# Designing a nanobody against a Bacillaceae STAS/SEC14 domain protein

The nanobody covers a surface near the C-terminus of its target, a STAS/SEC14 domain-containing protein from Bacillaceae. A strand leads through a short loop into a helix, presenting a mixture of nonpolar and charged side chains. Every structure and binding effect described here is computed, and none is measured.

Target sequence: MYTVKIIDKEEKIGMLKWEGMVKATEIDNATADLKELHKEFGDQKYYLMVDVKDLKVFSPDAKEKIVEQQKWIKSSLHVSAVVMDKKLIERQLKELGSRSSTDEIEIFFPAYEEALAYLEELASKKSS

Starting nanobody: EVQLVESGGGLVQAGGSLRLSCVASGIDVGIDTMAWYRQPPGNERDWVATIIHGTIVYADSVKGRFTVSRDNAKNTLYLQMNSLEPEDTATYYCWDQKSAIWGQGTLVTVSS

Computed backbone of the complex, before any changes:
């Protein structure tokens, strides 16, 4: 299951959440929603929170789709803040990020509120 | 190689104050994004405060009562806790974002 939403329209902060077992079709649907979210930000670079605290697994075909999604989205993002608290999931996500070169813009946090405070701090500096 | 050691926990009466220390090695407290977390008995770990590039952000539950500071010469992060309430009872942890390393924790008990 996935969620895509806008957290802060003025600061251009969006969210992508993954929960449970994630299949390739859900990646495709999330990509479509992320394209709409980007349009809501006027097609400008934005900040993305990726919440994976409730992720159990990506299916094998979903892993390849994630790499493609990350390659596509990288040029649209200033920073991606990844929320998770499990080392096994962290290792898998760092491997995918390395394959797509998104590891350069990914920062990992154990708490949602901490990640949000970080993104808001970065966004406010850029707005000033 | 990275180590974070919390200290300064103890028993304190409601309305009291306590200062926690996090002594770091293998990282630079003056540069890294670092945080305080707490775990109340029988509950999940909650975010308390983060220092980001010299700016400090706090969880709503501790704003105005807790203050983060650092001493770069001692490579130490501090949490000053004032106006303590029984709900502040928890094991307090220091965390370094870059290394993803946690300290061992220090217990704070606030009695009514």
């Amino acid at each position: 299951m996935y969620t895509v939403k806008i957290i802060d329209k003025e600061e251009k902060i969006g969210m992508l959440k993954w929960e449970g077992m994630v299949k390739a079709t859900e990646i495709d649907n999330a990509t479509a929603d992320l394209k709409e979210l980007h349009k809501e930000f006027g097609d400008q670079k934005y900040y993305l929170m990726v919440d994976v605290k409730d992720l159990k697994v990506f299916s094998p075909d979903a892993k390849e789709k994630i790499v493609e999604q990350q390659k596509w989205i990288k040029s649209s993002l200033h920073v991606s803040a990844v929320v998770m608290d499990k080392k096994l999931i962290e290792r898998q996500l760092k491997e995918l990020g390395s394959r797509s070169s998104t590891d350069e813009i990914e920062i990992f946090f154990p708490a949602y509120e901490e990640a949000l405070a970080y993104l808001e701090e970065l966004a406010s500096k850029k707005s000033s | 190689e990275v180590q974070l050691v919390e200290s300064g926990g103890g028993l304190v009466q409601a309305g009291g104050s306590l200062r926690l220390s996090c002594v770091a090695s293998g990282i630079d407290v003056g540069i890294d994004t670092m945080a305080w977390y707490r775990q109340p008995p029988g509950n999940e770990r909650d975010w308390v405060a983060t220092i980001i590039h010299g700016t400090i952000v706090y969880a709503d539950s501790v704003k105005g009562r807790f203050t983060v500071s650092r001493d770069n010469a001692k490579n130490t992060l501090y949490l000053q806790m004032n106006s303590l309430e029984p709900e502040d009872t928890a094991t307090y942890y220091c965390w370094d974002q870059k290394s993803a390393i946690w300290g061992q924790g220090t217990l704070v008990t606030v009695s009514s």

Residues are numbered sequentially along each chain, not by an antibody scheme. The target's strand carries Ile107, Phe108 and Phe109, and its loop Pro110 and Ala111. Its helix runs on through Glu113, Glu114, Ala117, Tyr118 and Glu121 to Leu122 and Lys125. The binder's CDR3 meets the strand, its CDR2 lies along the helix, and its framework residues Tyr37, Trp47 and Trp102 cover the loop and the start of the helix. Each round swaps binder residues in the current lead, the best design so far.

1. Thr33→Asn changes a CDR1 residue that has no stable contact with the target. The predicted effect on binding is an improvement, and the variant becomes the current lead. Asn33 makes no stable contact either, but binder Ile52 now rests against target Phe109, and binder Thr55 against target Tyr118. The benefit may be indirect, through the positioning of CDR2.

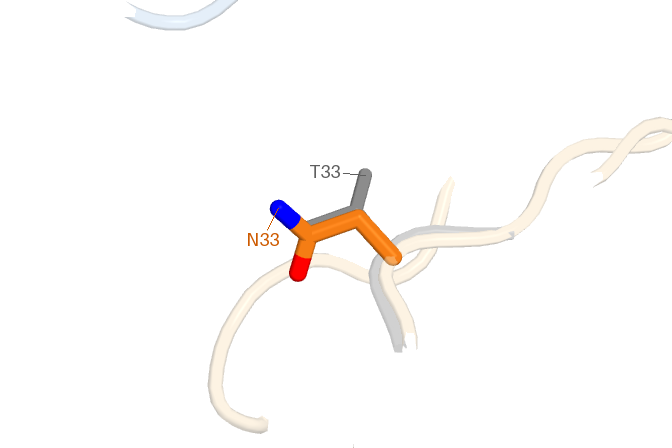
Thr33→Asn, with the old binder laid onto the new pose and no target residue near enough to draw; close-ups show old side chains in gray, new ones in orange and target residues in blue. Here and below, any dashes link polar atoms that lie close in one sampled model; the text counts only contacts that most of the models share.

2. Thr50→Val alters a CDR2 residue that lies against target Glu114 and hydrogen-bonds to it. With this swap, the modelled binder plausibly binds far worse, and Thr50 stays. No reliable pose emerges. Valine is nearly the same shape as threonine but has a methyl in place of the hydroxyl, so it probably leaves the carboxylate short of a partner.

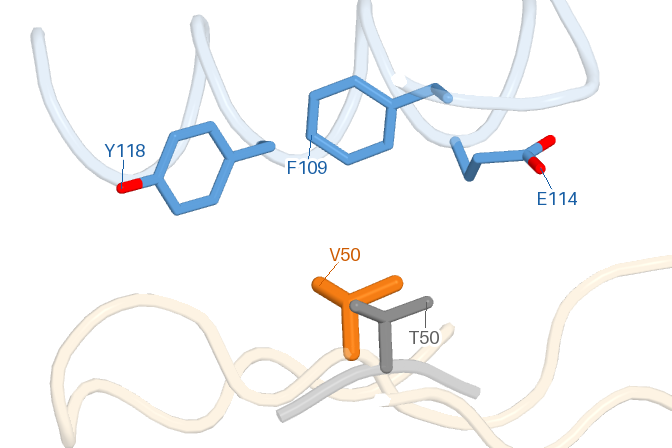
Thr50→Val, shown with target Phe109, Glu114 and Tyr118.

3. Trp95→Phe shrinks the CDR3 ring that sits on target Pro110. The predicted association seems to hold, and the lead keeps Trp95. Phenylalanine still covers the proline, although binder Val57 loses a contact with target Tyr118. Aromatic faces pack well against proline, and either ring appears sufficient here.

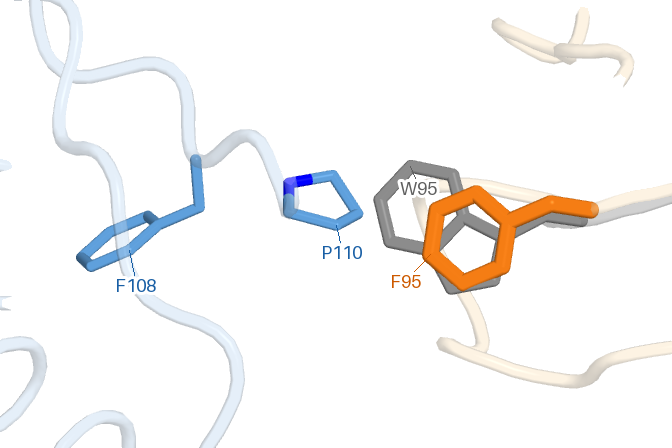
Trp95→Phe, shown with target Phe108 and Pro110.

4. Thr55→Tyr + Val57→Ile enlarges two CDR2 residues. Thr55 touches target Tyr118 and Glu121 and hydrogen-bonds to Lys125, while Val57 touches Ala117, Tyr118 and Glu121. The binder is expected to gain affinity over the current lead, and both swaps are carried forward. Tyr55 lies across Glu121, Leu122 and Lys125, Ile57 keeps valine's partners, and binder His53 gains a hydrogen bond to Tyr118. Fuller coverage of the helix is a likely reason, but neither swap can be credited alone.

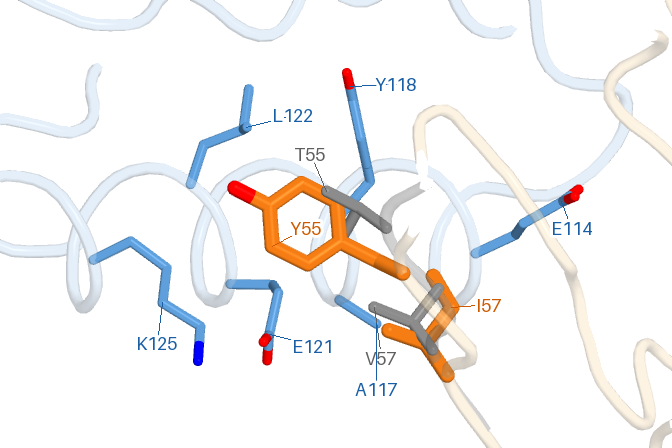
Thr55→Tyr + Val57→Ile, shown with target Glu114, Ala117, Tyr118, Glu121, Leu122 and Lys125.

5. Gln97→Arg replaces a CDR3 residue that, in the current lead, only grazes target Ile107 and Phe108. The computed effect on binding is favorable, and Arg97 joins the lead. It hydrogen-bonds to the Phe108 backbone, lies against Phe108 and Phe109, and forms a salt bridge with Glu114. Its length and positive charge apparently let it engage strand and helix together, outweighing a lost hydrogen bond from binder Tyr37 to the backbone of target Ala111.

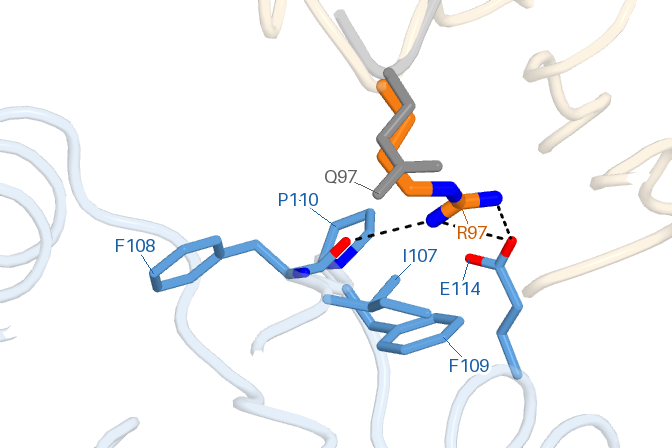
Gln97→Arg, shown with target Ile107, Phe108, Phe109, Pro110 and Glu114.

6. Tyr55→Arg exchanges the ring covering target Glu121, Leu122 and Lys125 for a charged chain. In the prediction, this variant binds about as well as the lead, which retains Tyr55. Arginine forms a salt bridge with Glu121 and still touches Leu122, but no longer Lys125. The ion pair may simply compensate for the lost packing.

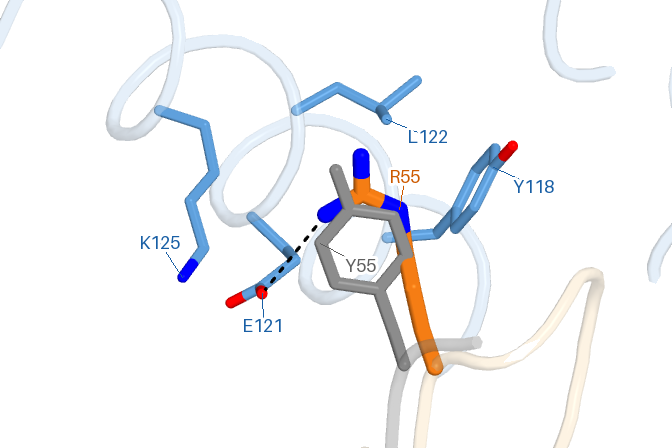
Tyr55→Arg, shown with target Tyr118, Glu121, Leu122 and Lys125.

7. Ala59→Gln + Arg97→Met changes a CDR2 residue that brushes target Glu113, together with the arginine linking Phe108, Phe109 and Glu114. The modelled association deteriorates sharply, and neither swap is kept. Gln59 finds no lasting partner, and Met97 touches only Phe109. Losing the salt bridge and backbone hydrogen bond is a plausible cause, though Gln59 may share responsibility.

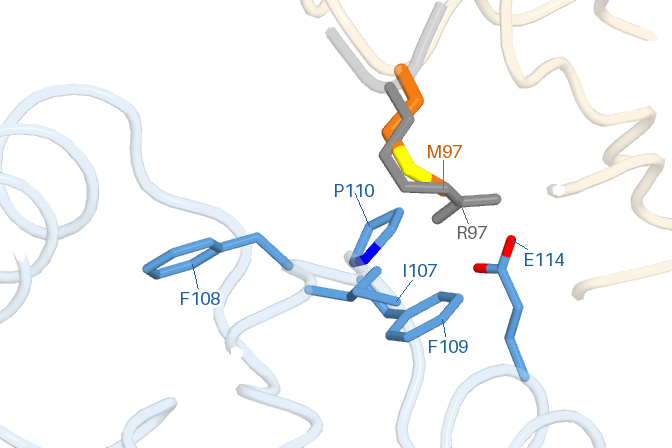
Arg97→Met, shown with target Ile107, Phe108, Phe109, Pro110 and Glu114.

8. Arg97→Tyr, made alone, puts an aromatic ring in place of the side chain bonded to the target's Phe108 backbone and Glu114. A large loss of affinity is predicted, so Arg97 remains. Tyrosine touches Phe109 and Glu114 and hydrogen-bonds to the latter, but lacks both the charge and the backbone bond. Binder Tyr37 regains its bond to Ala111, while binder Thr50 loses its packing on Glu114 and binder Asp60 comes near the like-charged Glu113. A neutral hydrogen bond seems a poor substitute for arginine's interactions.

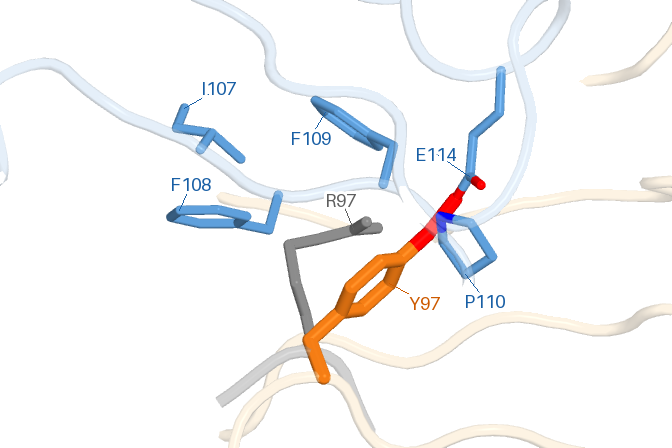
Arg97→Tyr, shown with target Ile107, Phe108, Phe109, Pro110 and Glu114.

9. Ala100→Asn modifies a CDR3 residue in faint contact with target Lys87 and Glu90, on another helix. The predicted effect on binding is neutral, and the lead is unchanged. Asn100 hydrogen-bonds to Glu90, but at the edge of an interface such a bond may do little more than replace one to water.

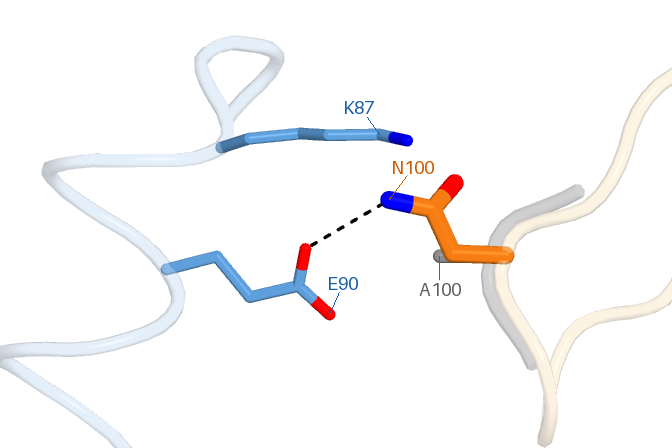
Ala100→Asn, shown with target Lys87 and Glu90.

10. Arg97→Asn shortens and neutralizes the residue spanning target Phe108, Phe109 and Glu114. The modelled binder plausibly binds worse, and the swap is dropped. Asparagine keeps the Phe108 backbone bond, and Tyr37 again bonds to Ala111, but the salt bridge and the packing on both phenylalanines disappear. The decline is smaller than with tyrosine, suggesting that the backbone bond has value of its own.

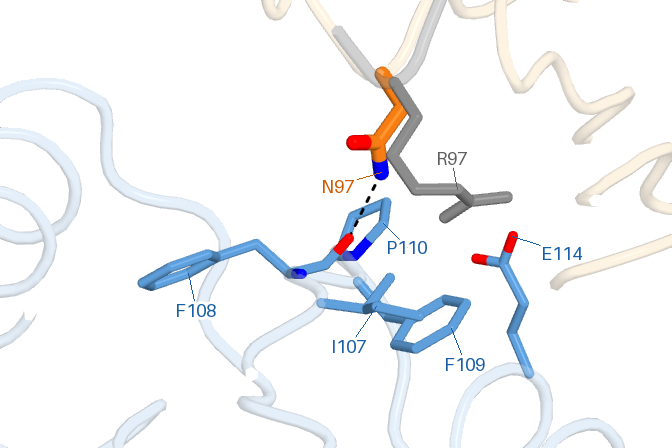
Arg97→Asn, shown with target Ile107, Phe108, Phe109, Pro110 and Glu114.

11. Thr50→Asn substitutes an amide for the hydroxyl that bonds to target Glu114. The computed association weakens greatly, and the lead keeps threonine. Asn50 still touches and hydrogen-bonds to Glu114, and Tyr37 recovers its Ala111 bond, so the contacts do not explain the result. Taken with valine, it suggests that this site needs threonine's shape as well as its polarity.

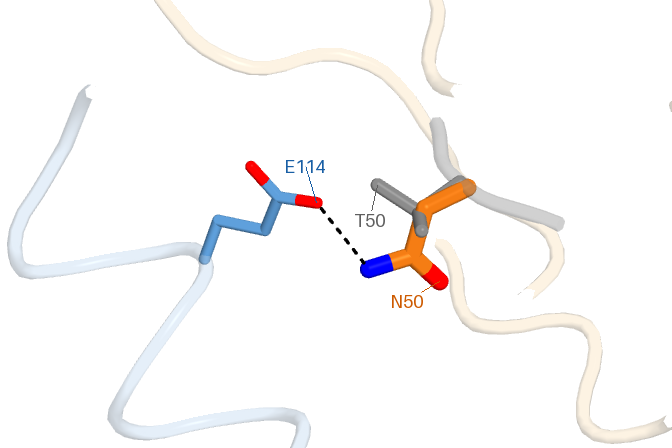
Thr50→Asn, shown with target Glu114.

12. Ala100→Val adds nonpolar bulk where alanine just reaches target Lys87 and Glu90. Predicted affinity is on a par with the current lead, and Ala100 stays. Valine rests against Glu90, and the bond from Tyr37 to Ala111 returns. Since neither a polar nor a nonpolar contact helps, position 100 probably contributes little.

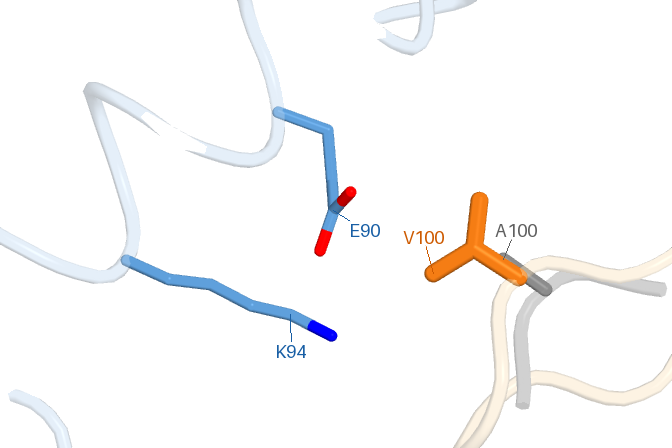
Ala100→Val, shown with target Glu90 and Lys94.

13. Hi53's side chain, in CDR2, lightly touches target Ile107 and Tyr118, and His53→Gly removes it. The predicted effect is a reduction in binding, so histidine is retained. Glycine has no stable target contact. The light contacts may matter, or glycine's flexibility may loosen the loop that carries binder Ile52 and Tyr55.

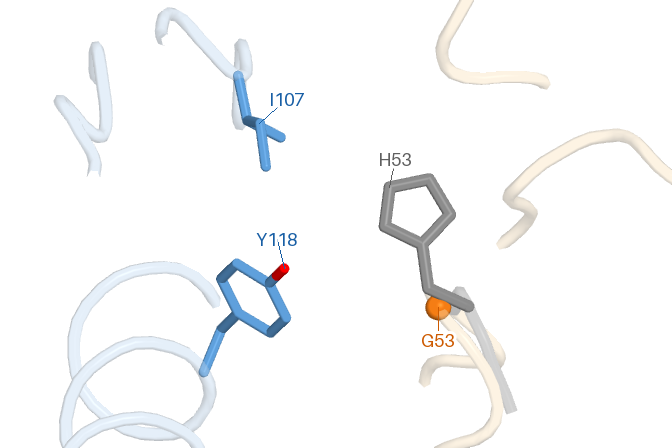
His53→Gly, shown with target Ile107 and Tyr118.

14. Thr50→Leu places a larger, nonpolar side chain at the residue hydrogen-bonded to target Glu114. The variant is expected to bind far worse and is set aside. Its pose is too uncertain for contacts to be read. Leucine offers neither threonine's hydroxyl nor its compact shape, which fits the inference drawn from valine and asparagine.

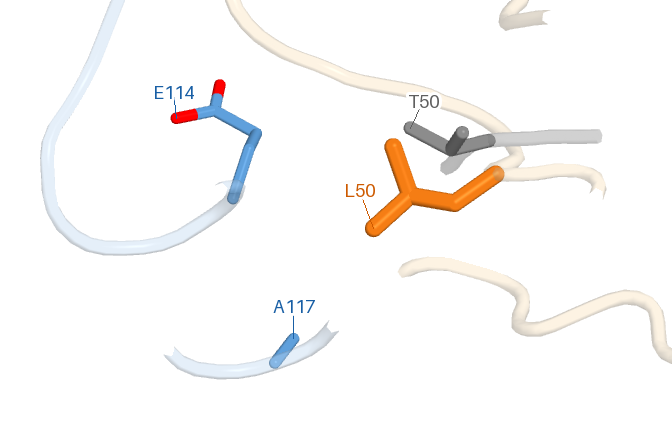
Thr50→Leu, shown with target Glu114 and Ala117.

15. Ala35→Lys introduces a long, positive side chain at a CDR1 position in marginal contact with target Glu114. The predicted association deteriorates severely, and Ala35 is kept. No dependable pose is found. The charges are complementary, but binder Tyr37, Thr50 and Arg97 already surround this glutamate, and there may be no room for lysine.

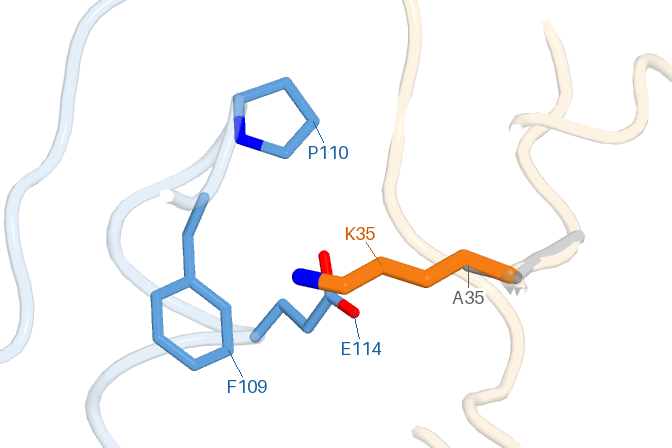
Ala35→Lys, with the variant laid onto the earlier design's pose, shown with target Phe109, Pro110 and Glu114.

16. Ala35→Thr + Ile52→Thr changes the alanine beside target Glu114 and the CDR2 isoleucine resting on target Tyr118. The binder is predicted to lose much affinity relative to the current lead, and both swaps are discarded. The pose is again uncertain. Crowding at position 35, poorer nonpolar cover for Tyr118, or both could be responsible.

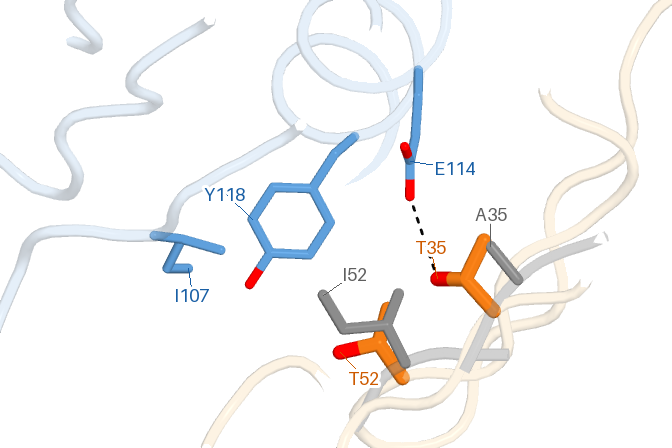
Ala35→Thr + Ile52→Thr, shown with target Ile107, Glu114 and Tyr118.

The best design overall is the lead from round 5, carrying Thr33→Asn + Thr55→Tyr + Val57→Ile + Gln97→Arg. Its predicted binding is far better than that of the starting nanobody, and its interface is modelled with confidence.

Final nanobody: EVQLVESGGGLVQAGGSLRLSCVASGIDVGIDNMAWYRQPPGNERDWVATIIHGYIIYADSVKGRFTVSRDNAKNTLYLQMNSLEPEDTATYYCWDRKSAIWGQGTLVTVSS

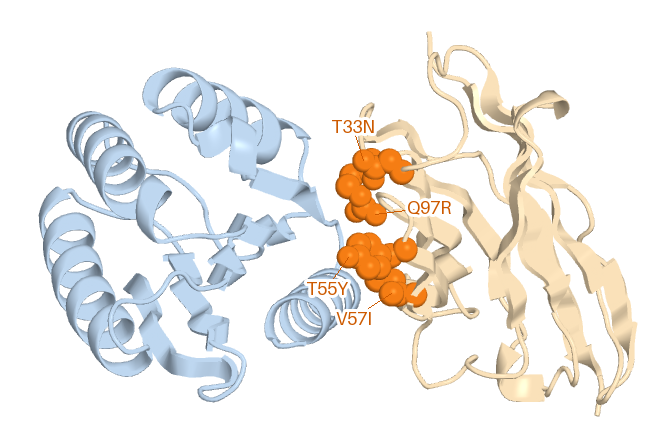
The whole final complex, with the target in pale blue, the binder in pale orange and the side chains that differ from the start as orange spheres.

The predictions favor a binder organized around target Glu114, with hydrogen bonds from Tyr37 and Thr50 and a salt bridge from Arg97, which also engages the Phe108 backbone and the neighboring Phe109. Target Pro110 suits aromatic cover from binder Tyr37, Trp102 and either tryptophan or phenylalanine at 95. Along the helix, the models favor packing by binder Trp47, Ile52 and Ile57, with a large residue, tyrosine or arginine, at 55. Asn33 appears to help indirectly, while position 100 tolerates small changes without gain. The predictions argue against replacing Thr50, removing the charge and reach of Arg97, reducing His53 to glycine and, less certainly, enlarging Ala35.